Designing a minibinder against thiamine diphosphokinase

How does a small protein hold on to a surface that mixes backbone hydrogen-bonding groups, oily side chains and charges? This site on thiamine diphosphokinase from a Marinimicrobia bacterium spreads them over a strand, loops and part of a helix, and any polar group that a binder buries needs a partner to replace water. All structures and outcomes here are model predictions, untested by experiment.

The target sequence is: MTEQAFNLSQPIIIFGNGEAPNHPIALKVLKKASTIISLDGGSDKLISMGYSPDYIVGDMDSLNYDQIKYKTQVILMKDQSKNDLEKAMDWLVCNKINKLELVGCSAARDDHHFANLFIMEKFSNFINMKMVTNWSVFYCLDGLKTFKSVPGQTVSIITKNNDVKITTEGLKYSLKNESFNSPSQGISNVALASSFSLDVSKPVWVIVNHI

The starting binder, 94 residues long, is: SEELEELLIKLARKLLGLNSDDYTFEVEDVEFDDPDAGLFRVYGYDSDGNLVAKAILLVVDPNWTPIWMRKADPDEDDDEEIEDDFRQAYRRYR

Backbone model:
């Protein structure tokens, strides 16, 4: 409610225990962060890269206590039904945070990467977020959005829902209030200019590959 | 309670890395307006009686579940920082 009382300073990132960022775009997101939230198990990589987390989210029995620095705040949650990313999202929603970027939350283990996308979708109505990997940026989009792009950049639109209405501007394979006939129809579209836009009637995945 | 104090000391030992029996601990109850939560400072002393470490912990009822902790400088006044810190952690329970 009151923005001043519980200031988690933007930009806020979550740093996970997936593949460490190595692409310049992903590294820049980490460098620009004002608040770094590390998931349990991600702190080693983060510290080796010269960063210190402001927060660690984890469970008492699984934390790596050797990596907890002076003044780092530890958020403890015991819910066995949720992974650390989902717990962190619960916490951030309670603190009225509405914008966030995920780094180091992809690859390494395919099951974790896949589960993290479902968690992003679950919270997409509460938090404006994106996952920045070493290959691409993932967005869960509902409604209208304009994206920056470079001509020739690969853009994929993925949904299992055949009733979502999609309108595109500035993509090679255009749609005008149309639905997909198959899940693969929206893969590997191409940006034509320095921007493109999408308007979708229900949530879809938008994946913008790095250049 | 003595059970709560034992829990807080156990957590502080892990957080501060003071697992040897040579260390002793004191628990200070921090005034807190919520009857369903407890905020505590835990002070660690070496075998010579020197204050060497400090932890701050927040637990919530009914099981005195720890929900937040951090290290603190034993010489530092942390009253203002604690209020901002624990409120962010506590909000998910209220």
């Amino acid at each position: 409610m009151t923005e001043q009382a519980f200031n988690l300073s933007q930009p806020i990132i979550i740093f996970g225990n997936g593949e460490a960022p190595n692409h310049p775009i992903a590294l820049k997101v980490l460098k620009k962060a004002s608040t770094i939230i590390s998931l349990d198990g991600g702190s080693d990589k983060l510290i080796s890269m010269g960063y210190s987390p402001d927060y660690i989210v984890g469970d008492m029995d699984s934390l790596n206590y050797d990596q907890i620095k002076y003044k780092t705040q530890v958020i403890l949650m015991k819910d066995q039904s949720k992974n650390d990313l989902e717990k962190a999202m619960d916490w951030l929603v309670c603190n009225k945070i509405n914008k966030l970027e995920l780094v180091g939350c992809s690859a390494a283990r395919d099951d974790h990467h896949f589960a993290n996308l479902f968690i992003m979708e679950k919270f997409s109505n509460f938090i404006n977020m994106k996952m920045v990997t070493n290959w691409s940026v993932f967005y869960c989009l509902d409604g209208l959005k304009t994206f920056k792009s470079v001509p020739g950049q690969t853009v994929s639109i993925i949904t299992k829902n055949n009733d979502v209405k999609i309108t595109t501007e500035g993509l090679k394979y255009s749609l005008k209030n149309e639905s997909f006939n198959s899940p693969s129809q929206g893969i590997s579209n191409v940006a034509l200019a320095s921007s493109f836009s999408l308007d979708v009637s229900k949530p879809v995945w938008v994946i913008v590959n790095h250049i | 309670s003595e059970e709560l104090e034992e829990l807080l000391i156990k957590l502080a030992r892990k957080l501060l890395g003071l697992n040897s029996d040579d260390y002793t601990f004191e628990v200070e109850d921090v005034e807190f307006d919520d009857p369903d939560a407890g905020l505590f400072r835990v002070y660690g002393y070496d075998s010579d009686g020197n204050l060497v470490a400090k932890a701050i912990l927040l637990v919530v009822d009914p099981n005195w579940t720890p929900i937040w902790m951090r290290k603190a400088d034993p010489d530092e006044d942390d009253d203002e920082e604690i209020e901002d810190d624990f409120r962010q952690a506590y909000r998910r329970y209220r």

At the start, the binder's fourth strand pairs with the target's strand, with backbone hydrogen bonds from binder I67 and M69 to target L76 and V74. The binder's two helices add contacts nearby. Mutations are always in the binder, and each mutant is compared with the working design, the best so far.

What happens with K14->H and K71->A? The mutant ranks far worse. Binder K14, in the first helix, lies against target Y65, while K71, in the pairing strand, meets target Y70 and hydrogen-bonds to the I68 backbone. The shorter replacements may lack that reach, but the mutant cannot be placed reliably on the target.

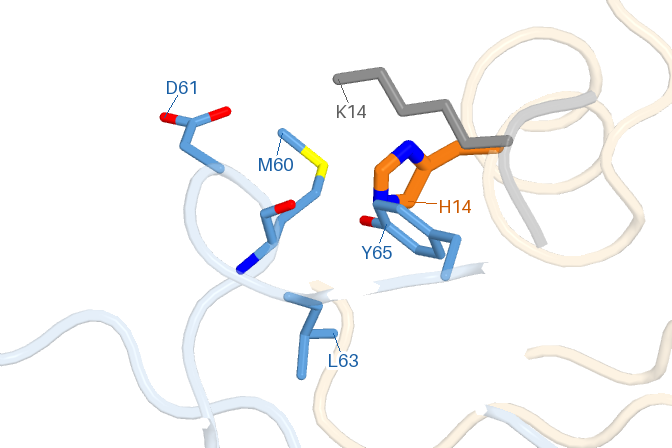
K14->H overlaid on the earlier pose, with the old side chain gray, the new one orange, and target M60, D61, L63 and Y65 blue. In every panel, a dashed line is a polar contact in that particular model; the description keeps to bonds found in a majority of the models.

How does L15->I, in the first helix, fare? The modelled interface improves, and this becomes the working design. The side chain trades target I68 for V74, the binder shifts, and binder K14 gains a hydrogen bond to the target M60 backbone. Isoleucine stays hydrophobic but branches nearer the backbone, which may fit better beside the target strand.

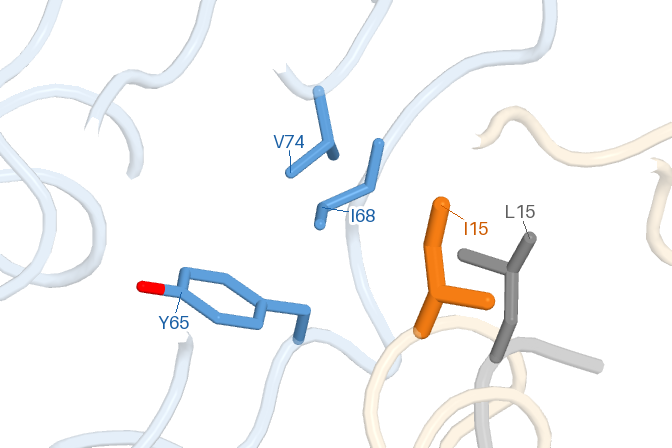
L15->I with target Y65, I68 and V74.

What follows from A89->K and R91->V in the second helix? The pair is computed to be strongly unfavorable. Alanine only grazes target F6, whereas lysine meets A5 and F6 and hydrogen-bonds to Q73. Valine gives up arginine's faint contacts, and binder W68 loses its bond to target Q73 as the pose shifts. Either mutation could be responsible.

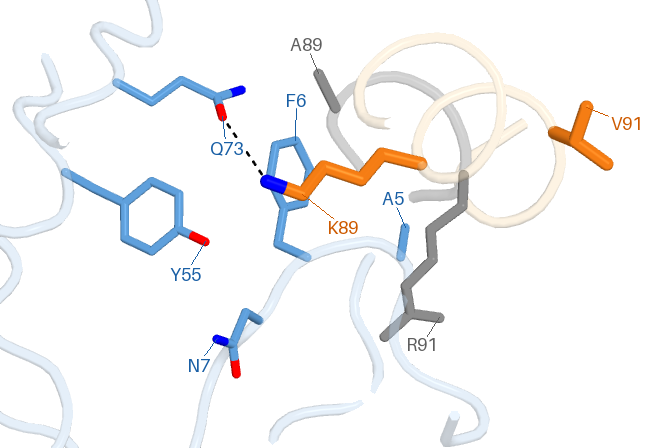
A89->K and R91->V, with the old binder overlaid on the new pose, near target A5, F6 and Q73.

What do K14->R and R70->F do? The mutant is predicted to bind worse. Arginine keeps the hydrogen bond to the target M60 backbone but lacks lysine's salt bridge to D61. On the pairing strand, phenylalanine turns light contact into packing against target K71, T72 and Q73. That gain may not repay the lost polar contacts.

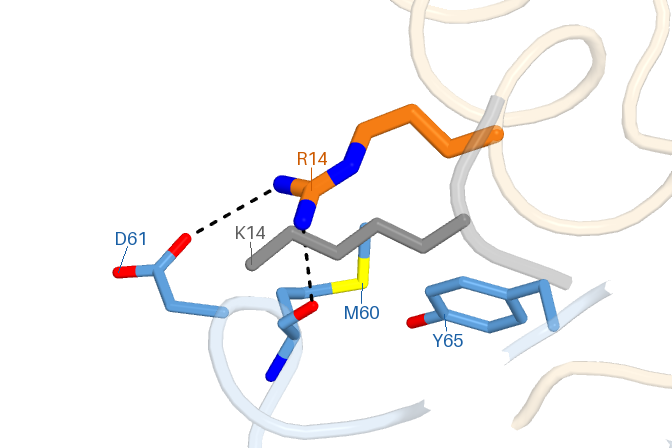
K14->R with target M60, D61 and Y65.

How do I67->Y and R91->Y compare with the working design? They rank far worse, with no dependable placement on the target. Binder I67 pairs its backbone with target L76, whereas R91 is peripheral. A bulky ring might disturb the strand pairing, though neither mutation is tried alone.

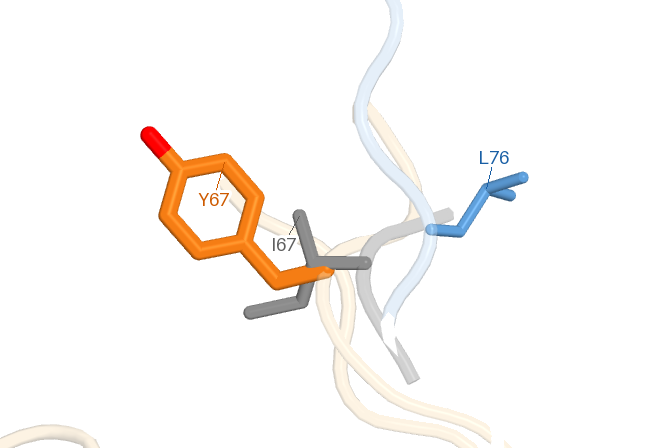
I67->Y with target L76.

What about L11->K and R87->K? The modelled interface deteriorates sharply. In the first helix, leucine brushes target M60 and L76, but lysine only skims D59. In the second, position 87 loses its contact with target Q4. A charge may be poorly suited to the nonpolar surroundings of position 11.

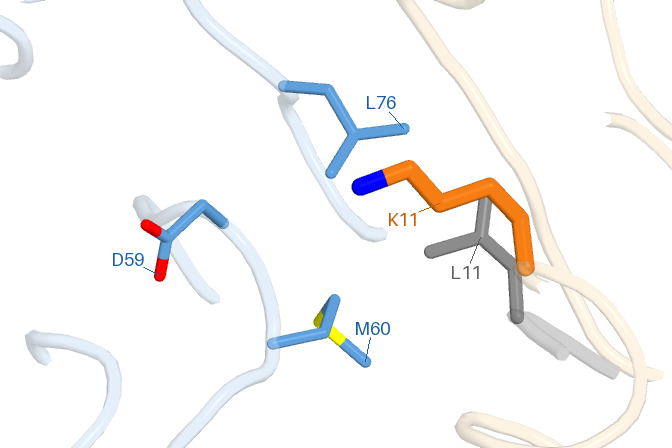
L11->K with target D59, M60 and L76.

What is the effect of Q88->E in the second helix? It is predicted to be deleterious. Glutamine rests against target Q4 and F6 and hydrogen-bonds to Q73, while glutamate contacts only A5. The shapes are similar, so the cost here probably comes from replacing a neutral amide with a charged group that cannot donate hydrogen bonds.

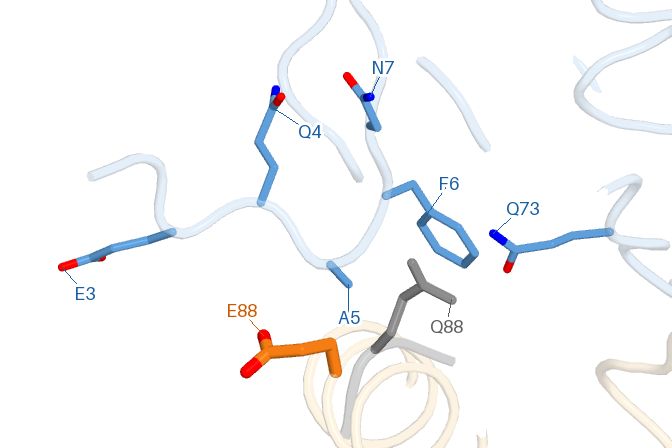
Q88->E with target Q4, A5, F6 and Q73.

How does the design respond to G17->K and A72->K? It ranks worse. Loop residue 17 goes from grazing target D66 to lying against Y65, while strand residue 72 remains marginal. Binder K14 loses its bond to target M60, and binder I15 leaves target V74. Glycine's flexibility may help seat the first helix.

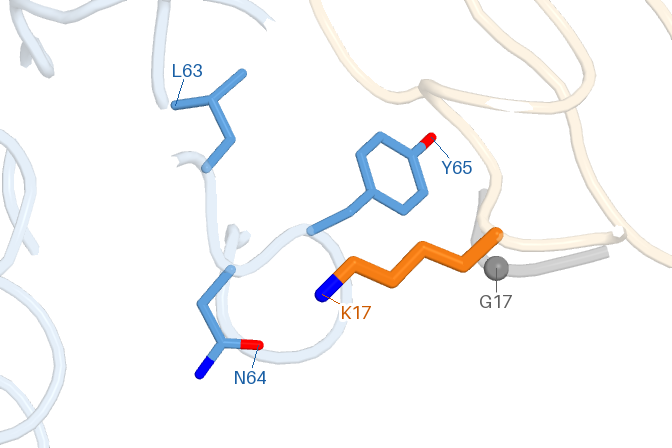
G17->K, with the old binder overlaid on the new pose, near target L63, N64 and Y65.

What comes of I15->R and D73->Q? Predicted binding is much worse. Arginine abandons target V74 for M60 and I68 and hydrogen-bonds to the K69 and T72 backbones. Loop residue 73 still meets target Y70, but binder K71 loses its hold on target I68. The arginine may displace a useful neighbor.

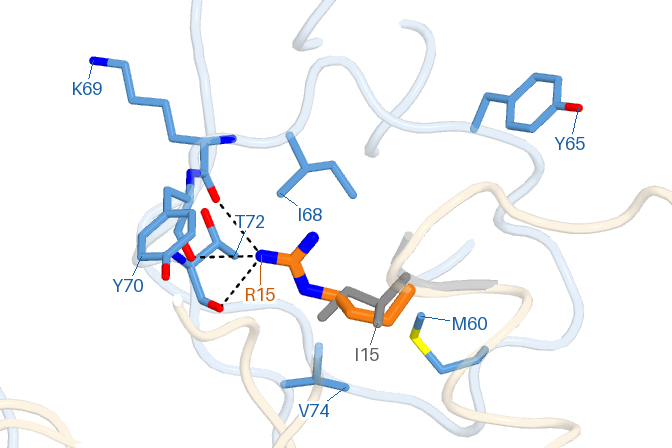
I15->R with target M60, I68, K69, T72 and V74.

Where do I67->V and R92->T lead? The combination is computed to be unfavorable. Valine preserves the backbone bond to target L76, and threonine, in the second helix, swaps glancing contacts around target N95 for packing on F6. Binder Q88 meanwhile loses target F6 and Q73, which may offset that gain.

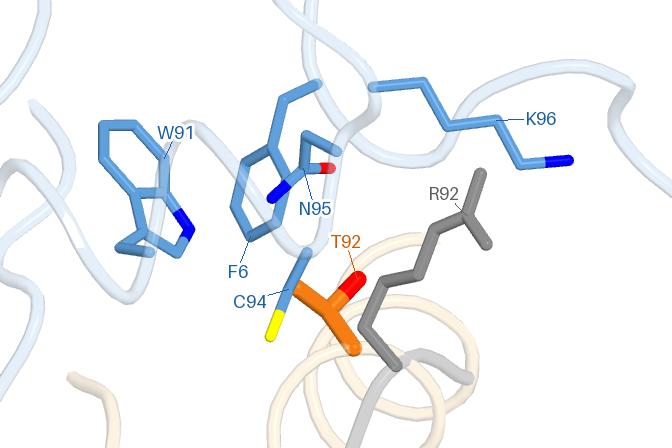
R92->T with target F6, W91, C94, N95 and K96.

What if the first helix carries L11->N and K14->M? The mutant ranks far worse. Asparagine, like leucine, hardly reaches target L76. Methionine still lies against target M60 but loses lysine's hydrogen bonds and its salt bridge to D61. Both the missing charge and the added polarity at position 11 are plausible costs.

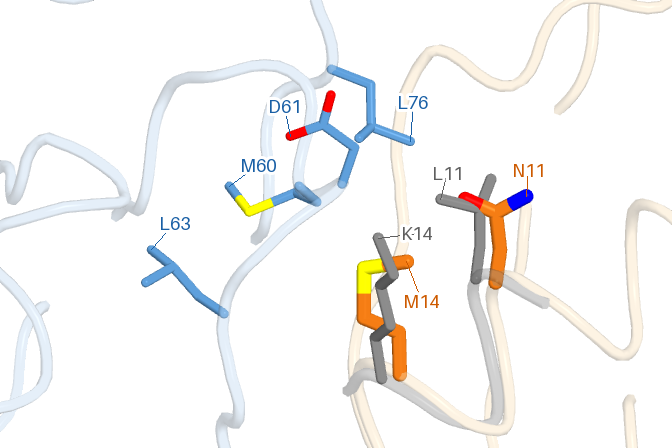
K14->M and L11->N with target M60, D61, L63 and L76.

How do N19->D and A89->Q fare? They are predicted to be beneficial, and both enter the working design. Loop residue 19 goes from brushing target N64 to making no lasting contact. Glutamine reaches beyond alanine to hydrogen-bond with target Q73 and the A5 backbone, while binder F86 joins in against target Q73 and binder W68 leaves it. The glutamine looks the likelier contributor, but its effect is not isolated.

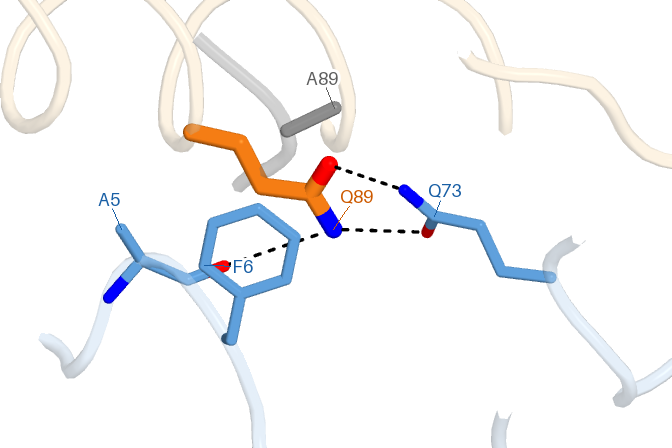
A89->Q, with the old binder overlaid on the new pose, near target A5, F6 and Q73.

What results from K14->L and Q88->A? The modelled interface deteriorates. In this working design, K14 touches the target only lightly and Q88 has no stable partner. Leucine settles against target Y65 and alanine skims E3 and Q4, so the local contacts explain little, although binder Q89 loses its bond to target A5.

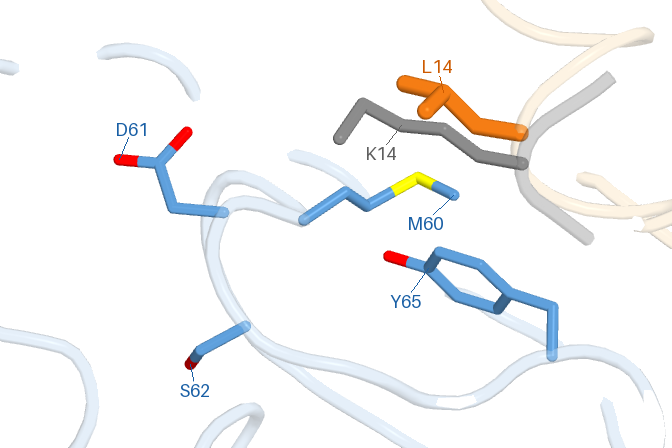
K14->L with target M60, D61, S62 and Y65.

What happens with L18->F and I67->W? The mutant ranks far worse, and its position on the target is uncertain. Loop residue L18 has no regular target contact, while I67 pairs with target L76. As with tyrosine, a large ring at position 67 may interfere with pairing, though F18 could also disturb the binder's fold.

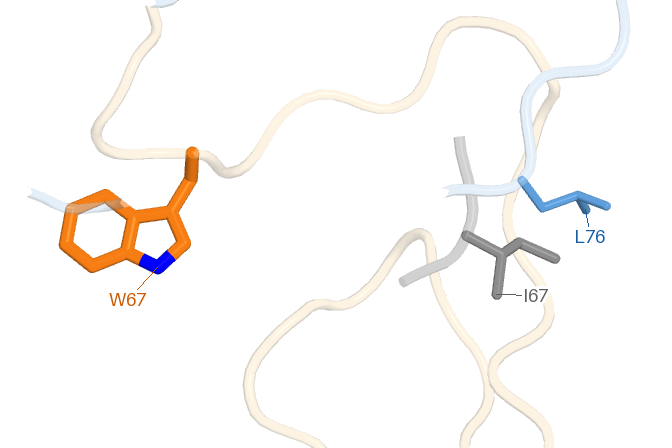
I67->W overlaid on the earlier pose, with target L76.

What do G38->A and P66->E do? The mutant is predicted to bind better and becomes the working design. Position 38, in the second strand, stays out of contact. On the pairing strand, proline grazes target L76, whereas glutamate lies against M77, and binder T65 gains a backbone hydrogen bond with target K78. Removing proline's constraint may let the pairing extend, though alanine could contribute from within the fold.

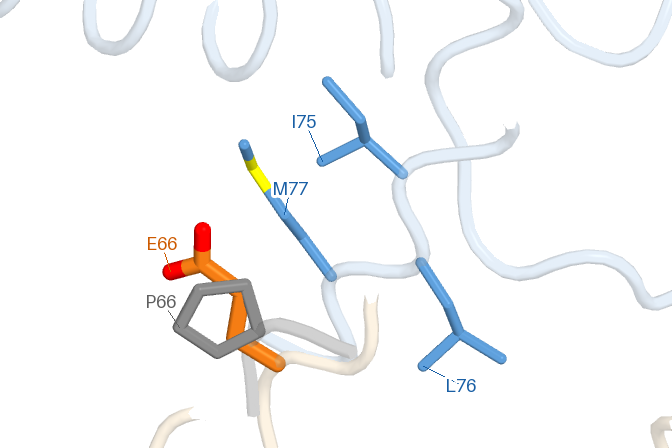
P66->E with target I75, L76 and M77.

What is the effect of Q89->F? It is computed to be unfavorable. Phenylalanine contacts target F6, Y55, W91 and N95, but gives up glutamine's contact with A5 and hydrogen bond to Q73. A neutral polar group seems to suit this spot better than broader packing. The bond alone is no guarantee, since the earlier K89 mutant also makes it.

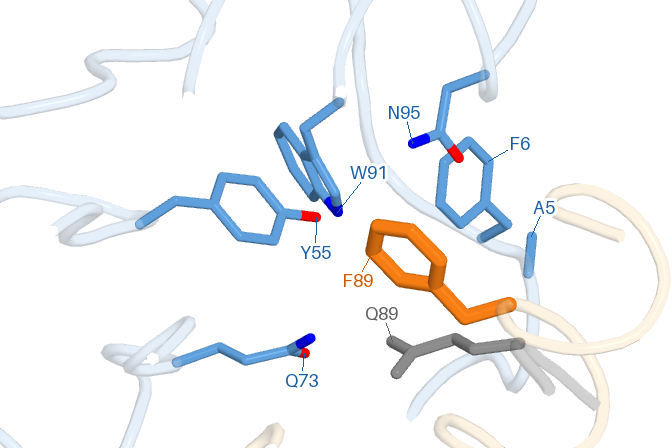
Q89->F with target A5, F6, Y55, Q73, W91 and N95.

The best design overall carries L15->I, N19->D, G38->A, P66->E and A89->Q. It ranks far better than the start, and its interface is predicted with confidence.

Its sequence is: SEELEELLIKLARKILGLDSDDYTFEVEDVEFDDPDAALFRVYGYDSDGNLVAKAILLVVDPNWTEIWMRKADPDEDDDEEIEDDFRQQYRRYR

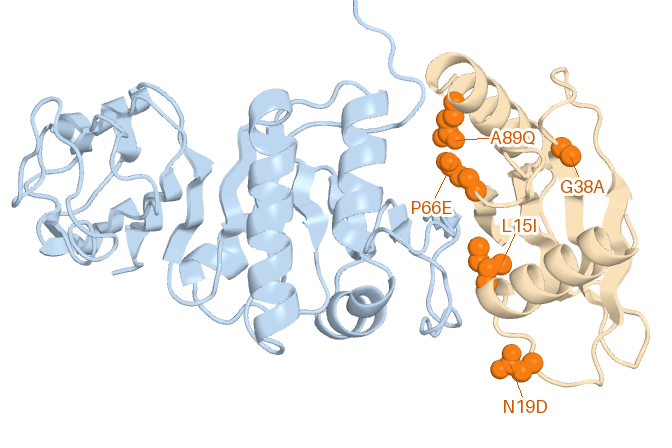
The final complex, with the target pale blue, the binder pale orange and side chains that differ from the start as orange spheres.

The predictions favor a binder built around strand pairing, with the backbones of T65, I67 and M69 bonded to target K78, L76 and V74. Along that strand they favor glutamate over proline at 66, isoleucine at 67, hydrophobic W68 and M69, and a lysine at 71 that reaches target I68 and Y70. The first helix does best with nonpolar L11 and I15 against target L76 and V74, and lysine at 14 near the target M60 backbone. The second does best with glutamines at 88 and 89, which hydrogen-bond to target E3 and Q73 respectively.

The clearest things to avoid, each tried alone, are glutamate at binder position 88 and phenylalanine at 89. Evidence from paired mutations also argues against aromatic rings at 67, polar or charged residues at 11, arginine at 15 and replacing K14. Added side-chain packing often fails to improve predicted binding when existing hydrogen bonds are lost along the way.